Designing a minibinder against the protease Prp

The target was the ribosomal processing cysteine protease Prp from Clostridia.

Target sequence: MVRVEIFEDDAGRIAAFQVEGHAGFGESGEDLVCAAVSVLTQTAVLGLEHHLDASPEVEVDKGRLRCTLPVLTVKNAERAEVILRTMYLGLMAIAENYDQYIQVKMRRWTGC

Starting minibinder: GTRRRFREIVREAVRVARRAAPRANERTQREFRRLLRFVEENIDDDDFDIETALAILVKLVLFLIQLLREGKRR

This is the structural model for those sequences.
Amino acid sequence: MVRVEIFEDDAGRIAAFQVEGHAGFGESGEDLVCAAVSVLTQTAVLGLEHHLDASPEVEVDKGRLRCTLPVLTVKNAERAEVILRTMYLGLMAIAENYDQYIQVKMRRWTGC
Amino acid sequence: GTRRRFREIVREAVRVARRAAPRANERTQREFRRLLRFVEENIDDDDFDIETALAILVKLVLFLIQLLREGKRR
């Protein structure tokens, strides 16, 4: 199962996200969902890196991707929210029909 | 950095799609071969273009969803 956590700050904007889950050598449905999620989240990361003056912090471990926004200007924060909210809608669209393979949860962002 | 991570994700997605595509219908297999050609022509371009990168990612995600839908129908 692919697990996506979306972290919202006090303003209700997406501040970070994390994707966990093993691309299995098993069921083809899980592999396809994992690949689709990876491609969709990479699209968002690429958009952030291209459109923001400050790049997001991206951490990649075995079976885990974590992306955290830096401190942003008002204009860049608006751009980041559009990009990440679009990613979130895409993830939810996948989850709607493939909930045995993907779970998307909203969390409160508790950074320092 | 970003270009290396992009290439790794694309190559993995292609690998997964290649494994699943033979079970798809003939039209879908032809679409996969066209997608592969597009990816191969562009993936190693040292002049990384955001539009080309997004085109690869969008074509891949749409194709992966198509494979999911075909597998669900049997």

Every structure and outcome here was computed, and no binding was measured.

The first mutant combined G1S, at the binder's N-terminus, with V39A, in its second helix. Neither original residue had a steady contact with the target. The mutant ranked worse than the starting design, which remained the reference. It could not be placed reliably on Prp, and the contacts do not explain why.

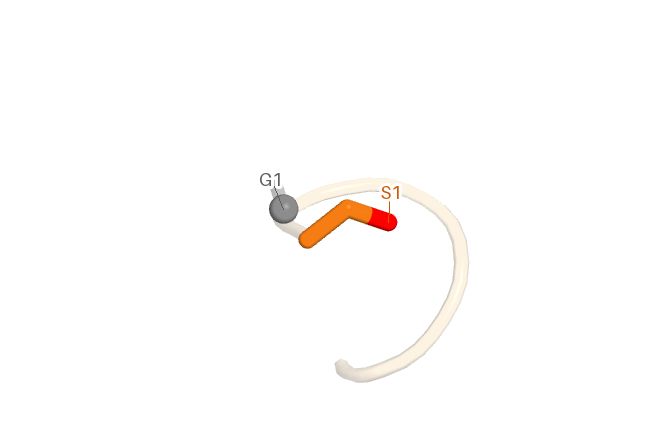
G1S has no target residue near enough to draw; close-ups show old side chains in gray, new ones in orange and target residues in blue. In every panel, a dashed line is a polar contact in that particular model; the discussion ignores those that don't recur across predictions.

I9M and A20E both changed the first helix, where I9 lay against target S38, V39 and Q42, and A20 against target L32. The pair was predicted to impair binding severely, and its placement was uncertain. A charged glutamate may be a poor neighbor for leucine, though the longer methionine could also have contributed.

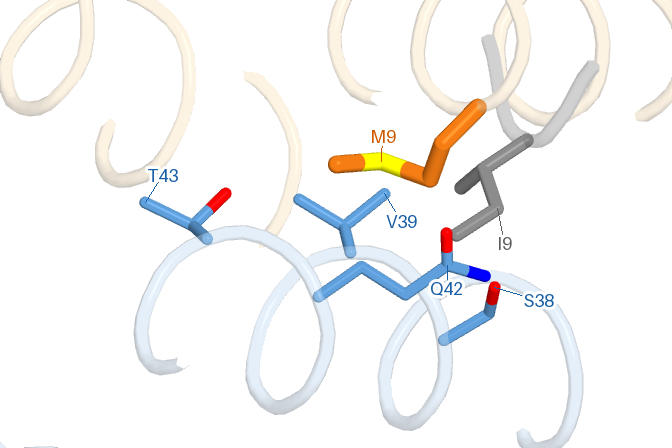
I9M beside target S38, V39, Q42 and T43.

In the third helix, L57F and L64I replaced leucines that touched target V39, Q42 and T43, and target A35 and A36, respectively. This mutant underperformed in silico and had no dependable binding geometry. Both mutations kept the side chains hydrophobic, so shape may have mattered.

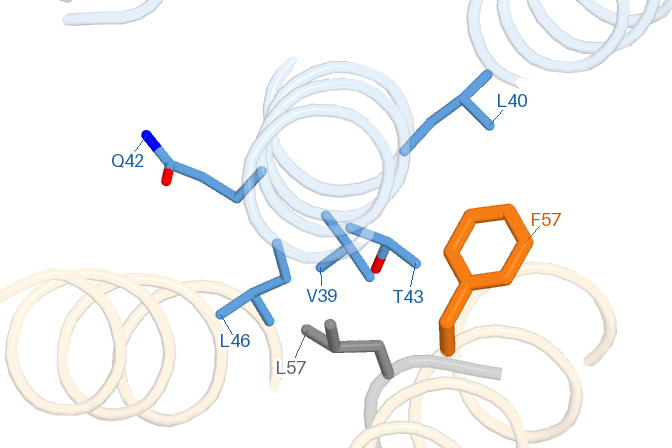
L57F with target V39, L40, Q42, T43 and L46.

L57R changed the same leucine, this time alongside L67I, whose original residue met target L32 farther along the third helix. The mutant ranked worse, with its position on Prp unresolved. Burying arginine's charge near target V39 could be costly, but its effect was not separated from that of L67I.

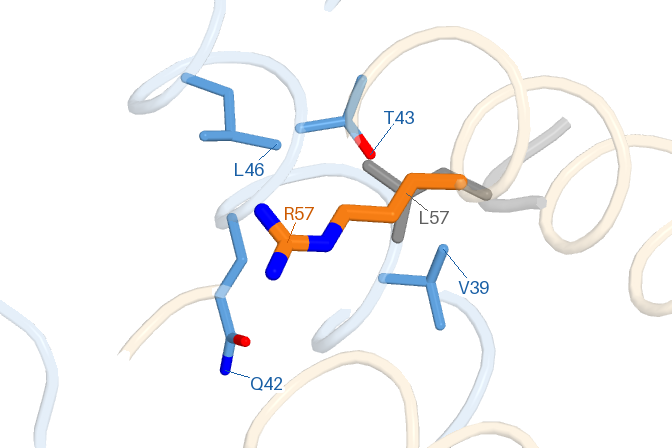
L57R with target V39, Q42, T43 and L46.

L57V and L60R altered two third-helix leucines that shared target V39 as a partner. Predicted binding was greatly impaired, and no trustworthy complex emerged. Shortening one side chain and charging the other probably spoiled the nonpolar cover over that valine.

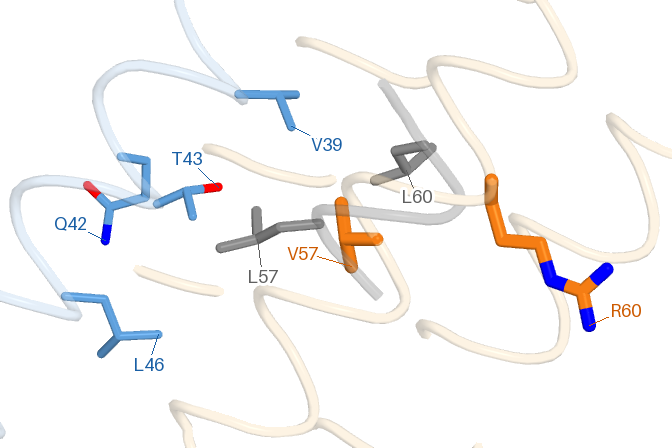
L57V and L60R, laid onto the reference pose, near target V39, Q42, T43 and L46.

A53T, L67E and L68K also fell in the third helix. A53 grazed target L46, L67 touched target L32, and L68 nestled among target G29, L32, V33 and Y98. The mutant ranked far worse and could not be positioned with confidence. Charges plausibly suited this greasy patch less well than leucines did.

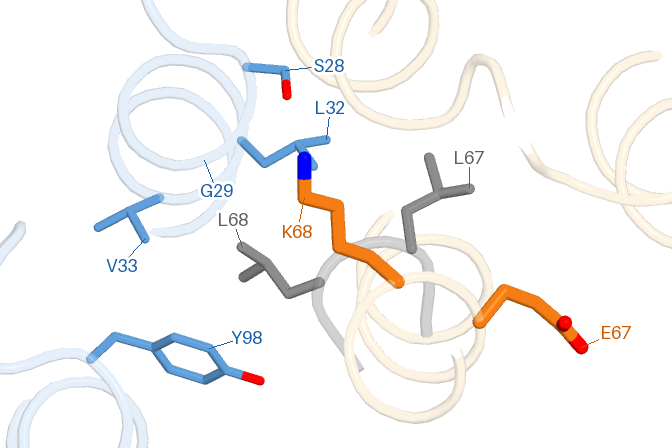
L68K and L67E, laid onto the reference pose, near target S28, G29, L32, V33 and Y98.

F6V and I9T in the first helix came with V61G in the third. F6 had brushed target Q42, I9 had lain against target S38, V39 and Q42, and V61 against target A36. The mutant outperformed the reference in silico and replaced it. V6 now met target L46, T9 kept isoleucine's partners, and G61 only skimmed target V39. Binder R5 gained packing against target Q42 and V60, while binder L57 and L60 lost target T43 and V39, respectively. Smaller side chains may have let the helices settle differently, though no single mutation can be credited.

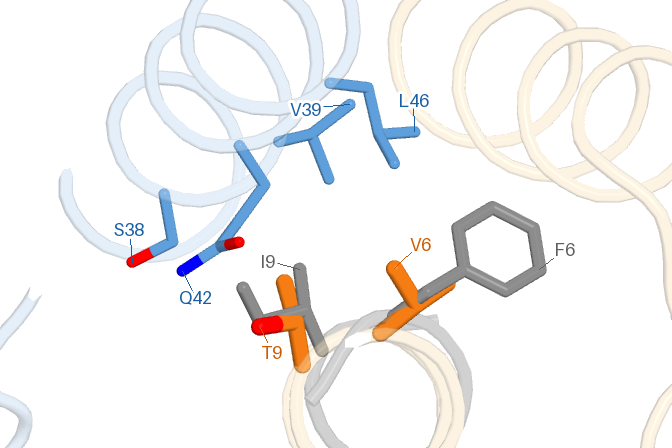
I9T and F6V with target S38, V39, Q42 and L46.

V16E and R19Y changed first-helix residues near target D31: V16 touched it along with target L32 and A35, and R19 formed a salt bridge to it. This mutant ranked far worse, without a reliable pose. Removing a positive charge and adding a negative one beside aspartate likely turned attraction into repulsion.

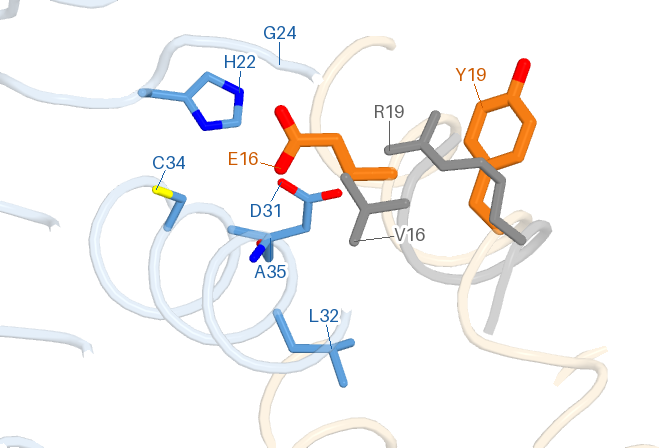
V16E and R19Y, laid onto the reference pose, near target H22, G24, D31, L32, C34 and A35.

A13V and V16I enlarged two first-helix residues, and L68K accompanied them. A13 had lightly touched target A35 and V39, V16 had met target D31, L32 and A35, and L68 target L32 and Y98. The combination was predicted to impair binding sharply, and its placement was doubtful. Crowding in the first helix, a charge at position 68, or both could be responsible.

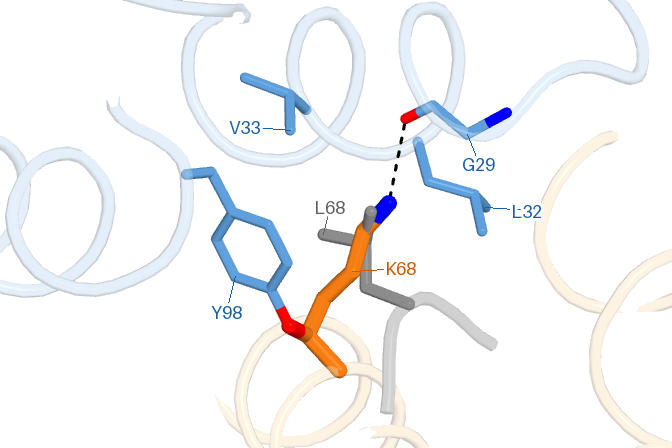
L68K with target G29, L32, V33 and Y98.

R5L was paired with L64R. From the first helix, R5 made a salt bridge to target E49 and a hydrogen bond to Q42, and lay against V58 and V60; binder L64 covered target A35 and A36. The mutant underperformed badly in silico, yielding no credible arrangement. Leucine cannot make those polar bonds, and arginine would find no countercharge on the alanines.

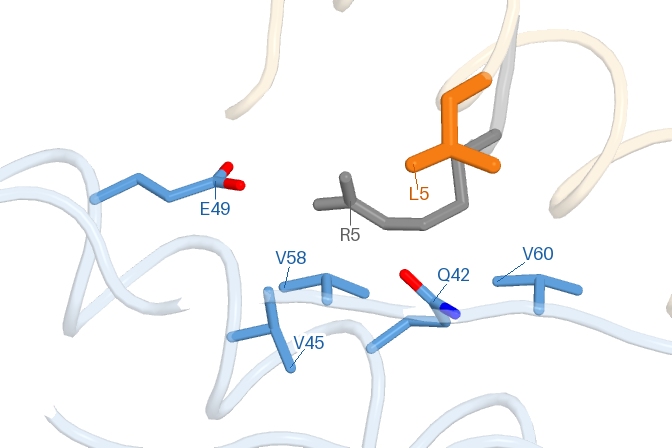
R5L, laid onto the reference pose, near target Q42, V45, E49, V58 and V60.

A20L, L64F and L68Q reworked one end of the interface, where A20 touched target L32, L64 target A35 and A36, and L68 target L32 and Y98. The mutant ranked far worse, and its binding geometry was uncertain. Added bulk at position 20 or a polar amide at 68 may have disturbed packing around target L32; the role of L64F was unclear.

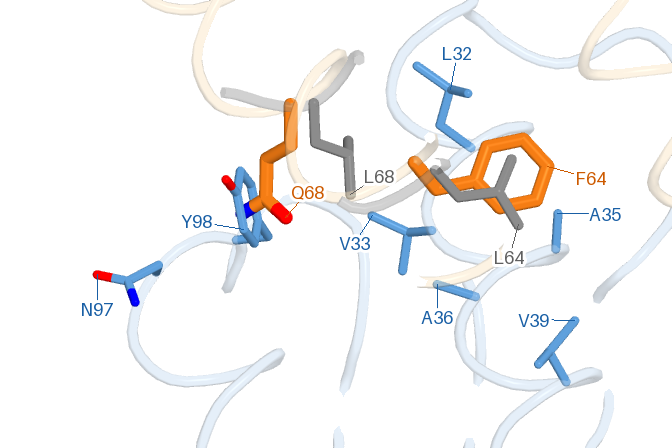
L68Q and L64F with target L32, V33, A35, A36, V39, N97 and Y98.

E12L in the first helix and G71L in the third replaced residues with no steady target contact. Together they were predicted to improve binding greatly, and the mutant became the reference. L12 still had no lasting partner, L71 just reached target L32 and Y98, and binder L60 regained target V39. These modest changes hardly explain the gain. Leucine favors helices, especially compared with glycine, so a steadier binder is one possibility.

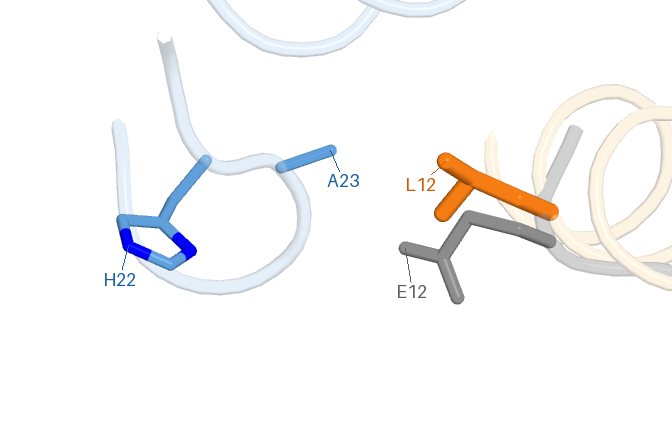
E12L near target H22 and A23.

A13V and L64F were then tried together. A13 sat lightly against target A35 and V39, and L64 now touched target A35, A36 and V39. The mutant ranked far worse and could not be placed reliably. Enlarging both residues over the same stretch of target helix may have overfilled the space.

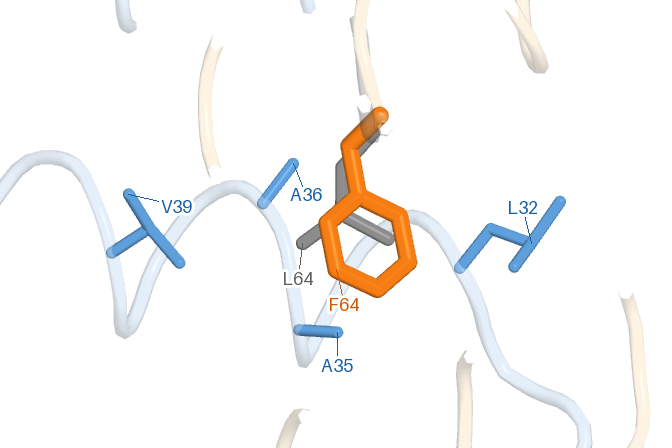
L64F with target L32, A35, A36 and V39.

L64Y changed that same leucine, together with E26R at a second-helix position without steady target contact. The mutant outperformed the reference in silico and was carried forward. R26 had no steady partner either, while Y64 covered target L32, A35 and A36. Binder L54 gained target H50, L68 gained target I94, and V16 traded target D31 for E30; binder L57 and L67 lost target V39 and L32, respectively. A ring could evidently fit at position 64, so the earlier phenylalanine mutants may have suffered from their accompanying mutations.

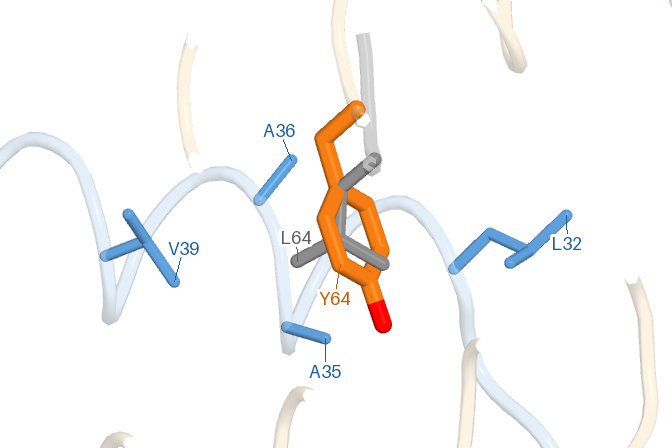
L64Y with target L32, A35, A36 and V39.

I50P and K72A lay at opposite ends of the third helix. I50 touched target L46 and H50, while K72 rested on target N97 and Y98 and hydrogen-bonded to the N97 backbone. The mutant ranked better and became the reference. P50 kept only target H50, and A72 retained both neighbors, with a backbone hydrogen bond to Y98. Binder E51 also reached target H50, and L54 reached target G47. Proline often suits the start of a helix, and alanine may have allowed a close approach, but their effects were not separated.

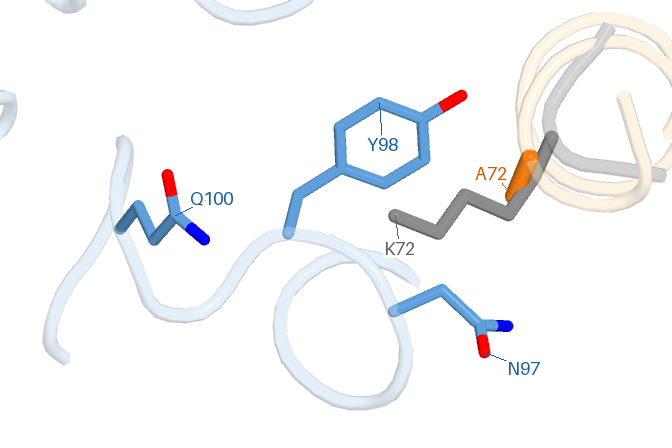
K72A with target N97, Y98 and Q100.

D44G changed a binder loop residue with no steady target contact, and Y64L restored leucine where tyrosine covered target L32, A35 and A36. The mutant ranked about the same, so the reference stayed. G44 remained uninvolved and L64 met target A36 and V39, while binder L67 recovered target L32, I65 gained target L40, and L12 gained target G29. Neighbors apparently compensated, suggesting that tyrosine was not essential.

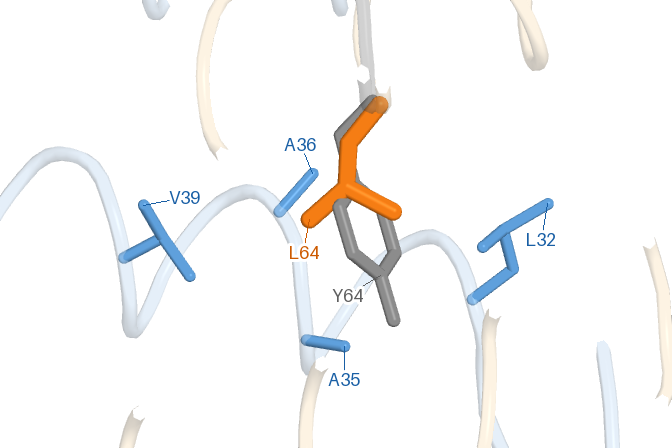
Y64L with target L32, A35, A36 and V39.

A13R and L54I replaced the first-helix alanine skimming target A35 and V39 and the third-helix leucine touching target T43, L46, G47 and H50. The pair was predicted to impair binding severely. R13 pressed on target A35 and V39 and hydrogen-bonded to S38, but I54 kept only target L46 and H50. Binder T9 lost target S38 and V39, and V16 lost target L32, despite some gains along the third helix. Arginine may have wedged the first helix away, and isoleucine's branched shape may have fitted less well.

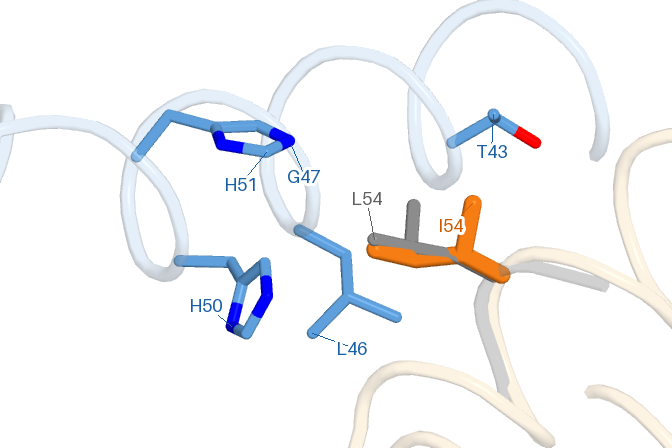
L54I with target T43, L46, G47, H50 and H51.

The best design carried F6V, I9T, E12L, E26R, I50P, V61G, L64Y, G71L and K72A. It ranked far better than the start, and its interface was predicted with confidence.

Final sequence: GTRRRVRETVRLAVRVARRAAPRANRRTQREFRRLLRFVEENIDDDDFDPETALAILVKLGLFYIQLLRELARR

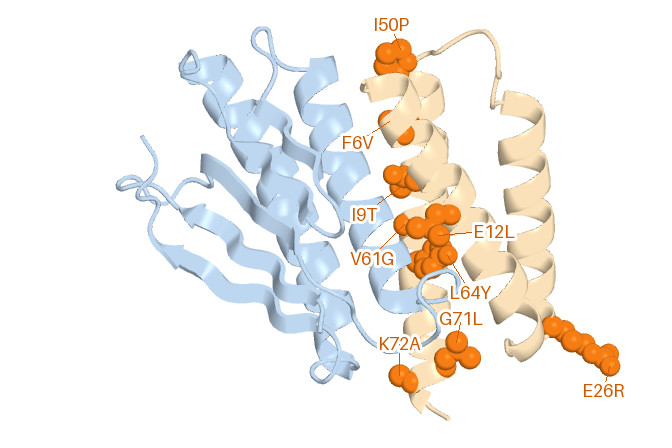
The final complex, with the target in pale blue, the binder in pale orange and side chains that differ from the start as orange spheres.

The predictions favored a binder whose first and third helices covered the largely nonpolar target surface from L32 to H50. On the third helix, that meant leucines at 54, 57 and 60 against target L46, T43 and V39, tyrosine or leucine at 64 over target A36, and leucine at 68 against target L32, I94 and Y98. Proline at 50 and alanine at 72 suited the ends, by target H50 and Y98. On the first helix, compact residues were favored: threonine at 9, alanine at 13 and 20, and valine at 16. Charge belonged at the edges, with binder R5 pairing with target E49 and binder R19 with target E30. Leucines at 12 and 71 helped as a pair despite little direct contact.

The predictions argued against charges on the nonpolar face, enlarging positions 13 or 20, replacing L57 or L68, and giving up the arginines at 5 and 19. Because every mutant combined mutations, these preferences are inferences from combinations.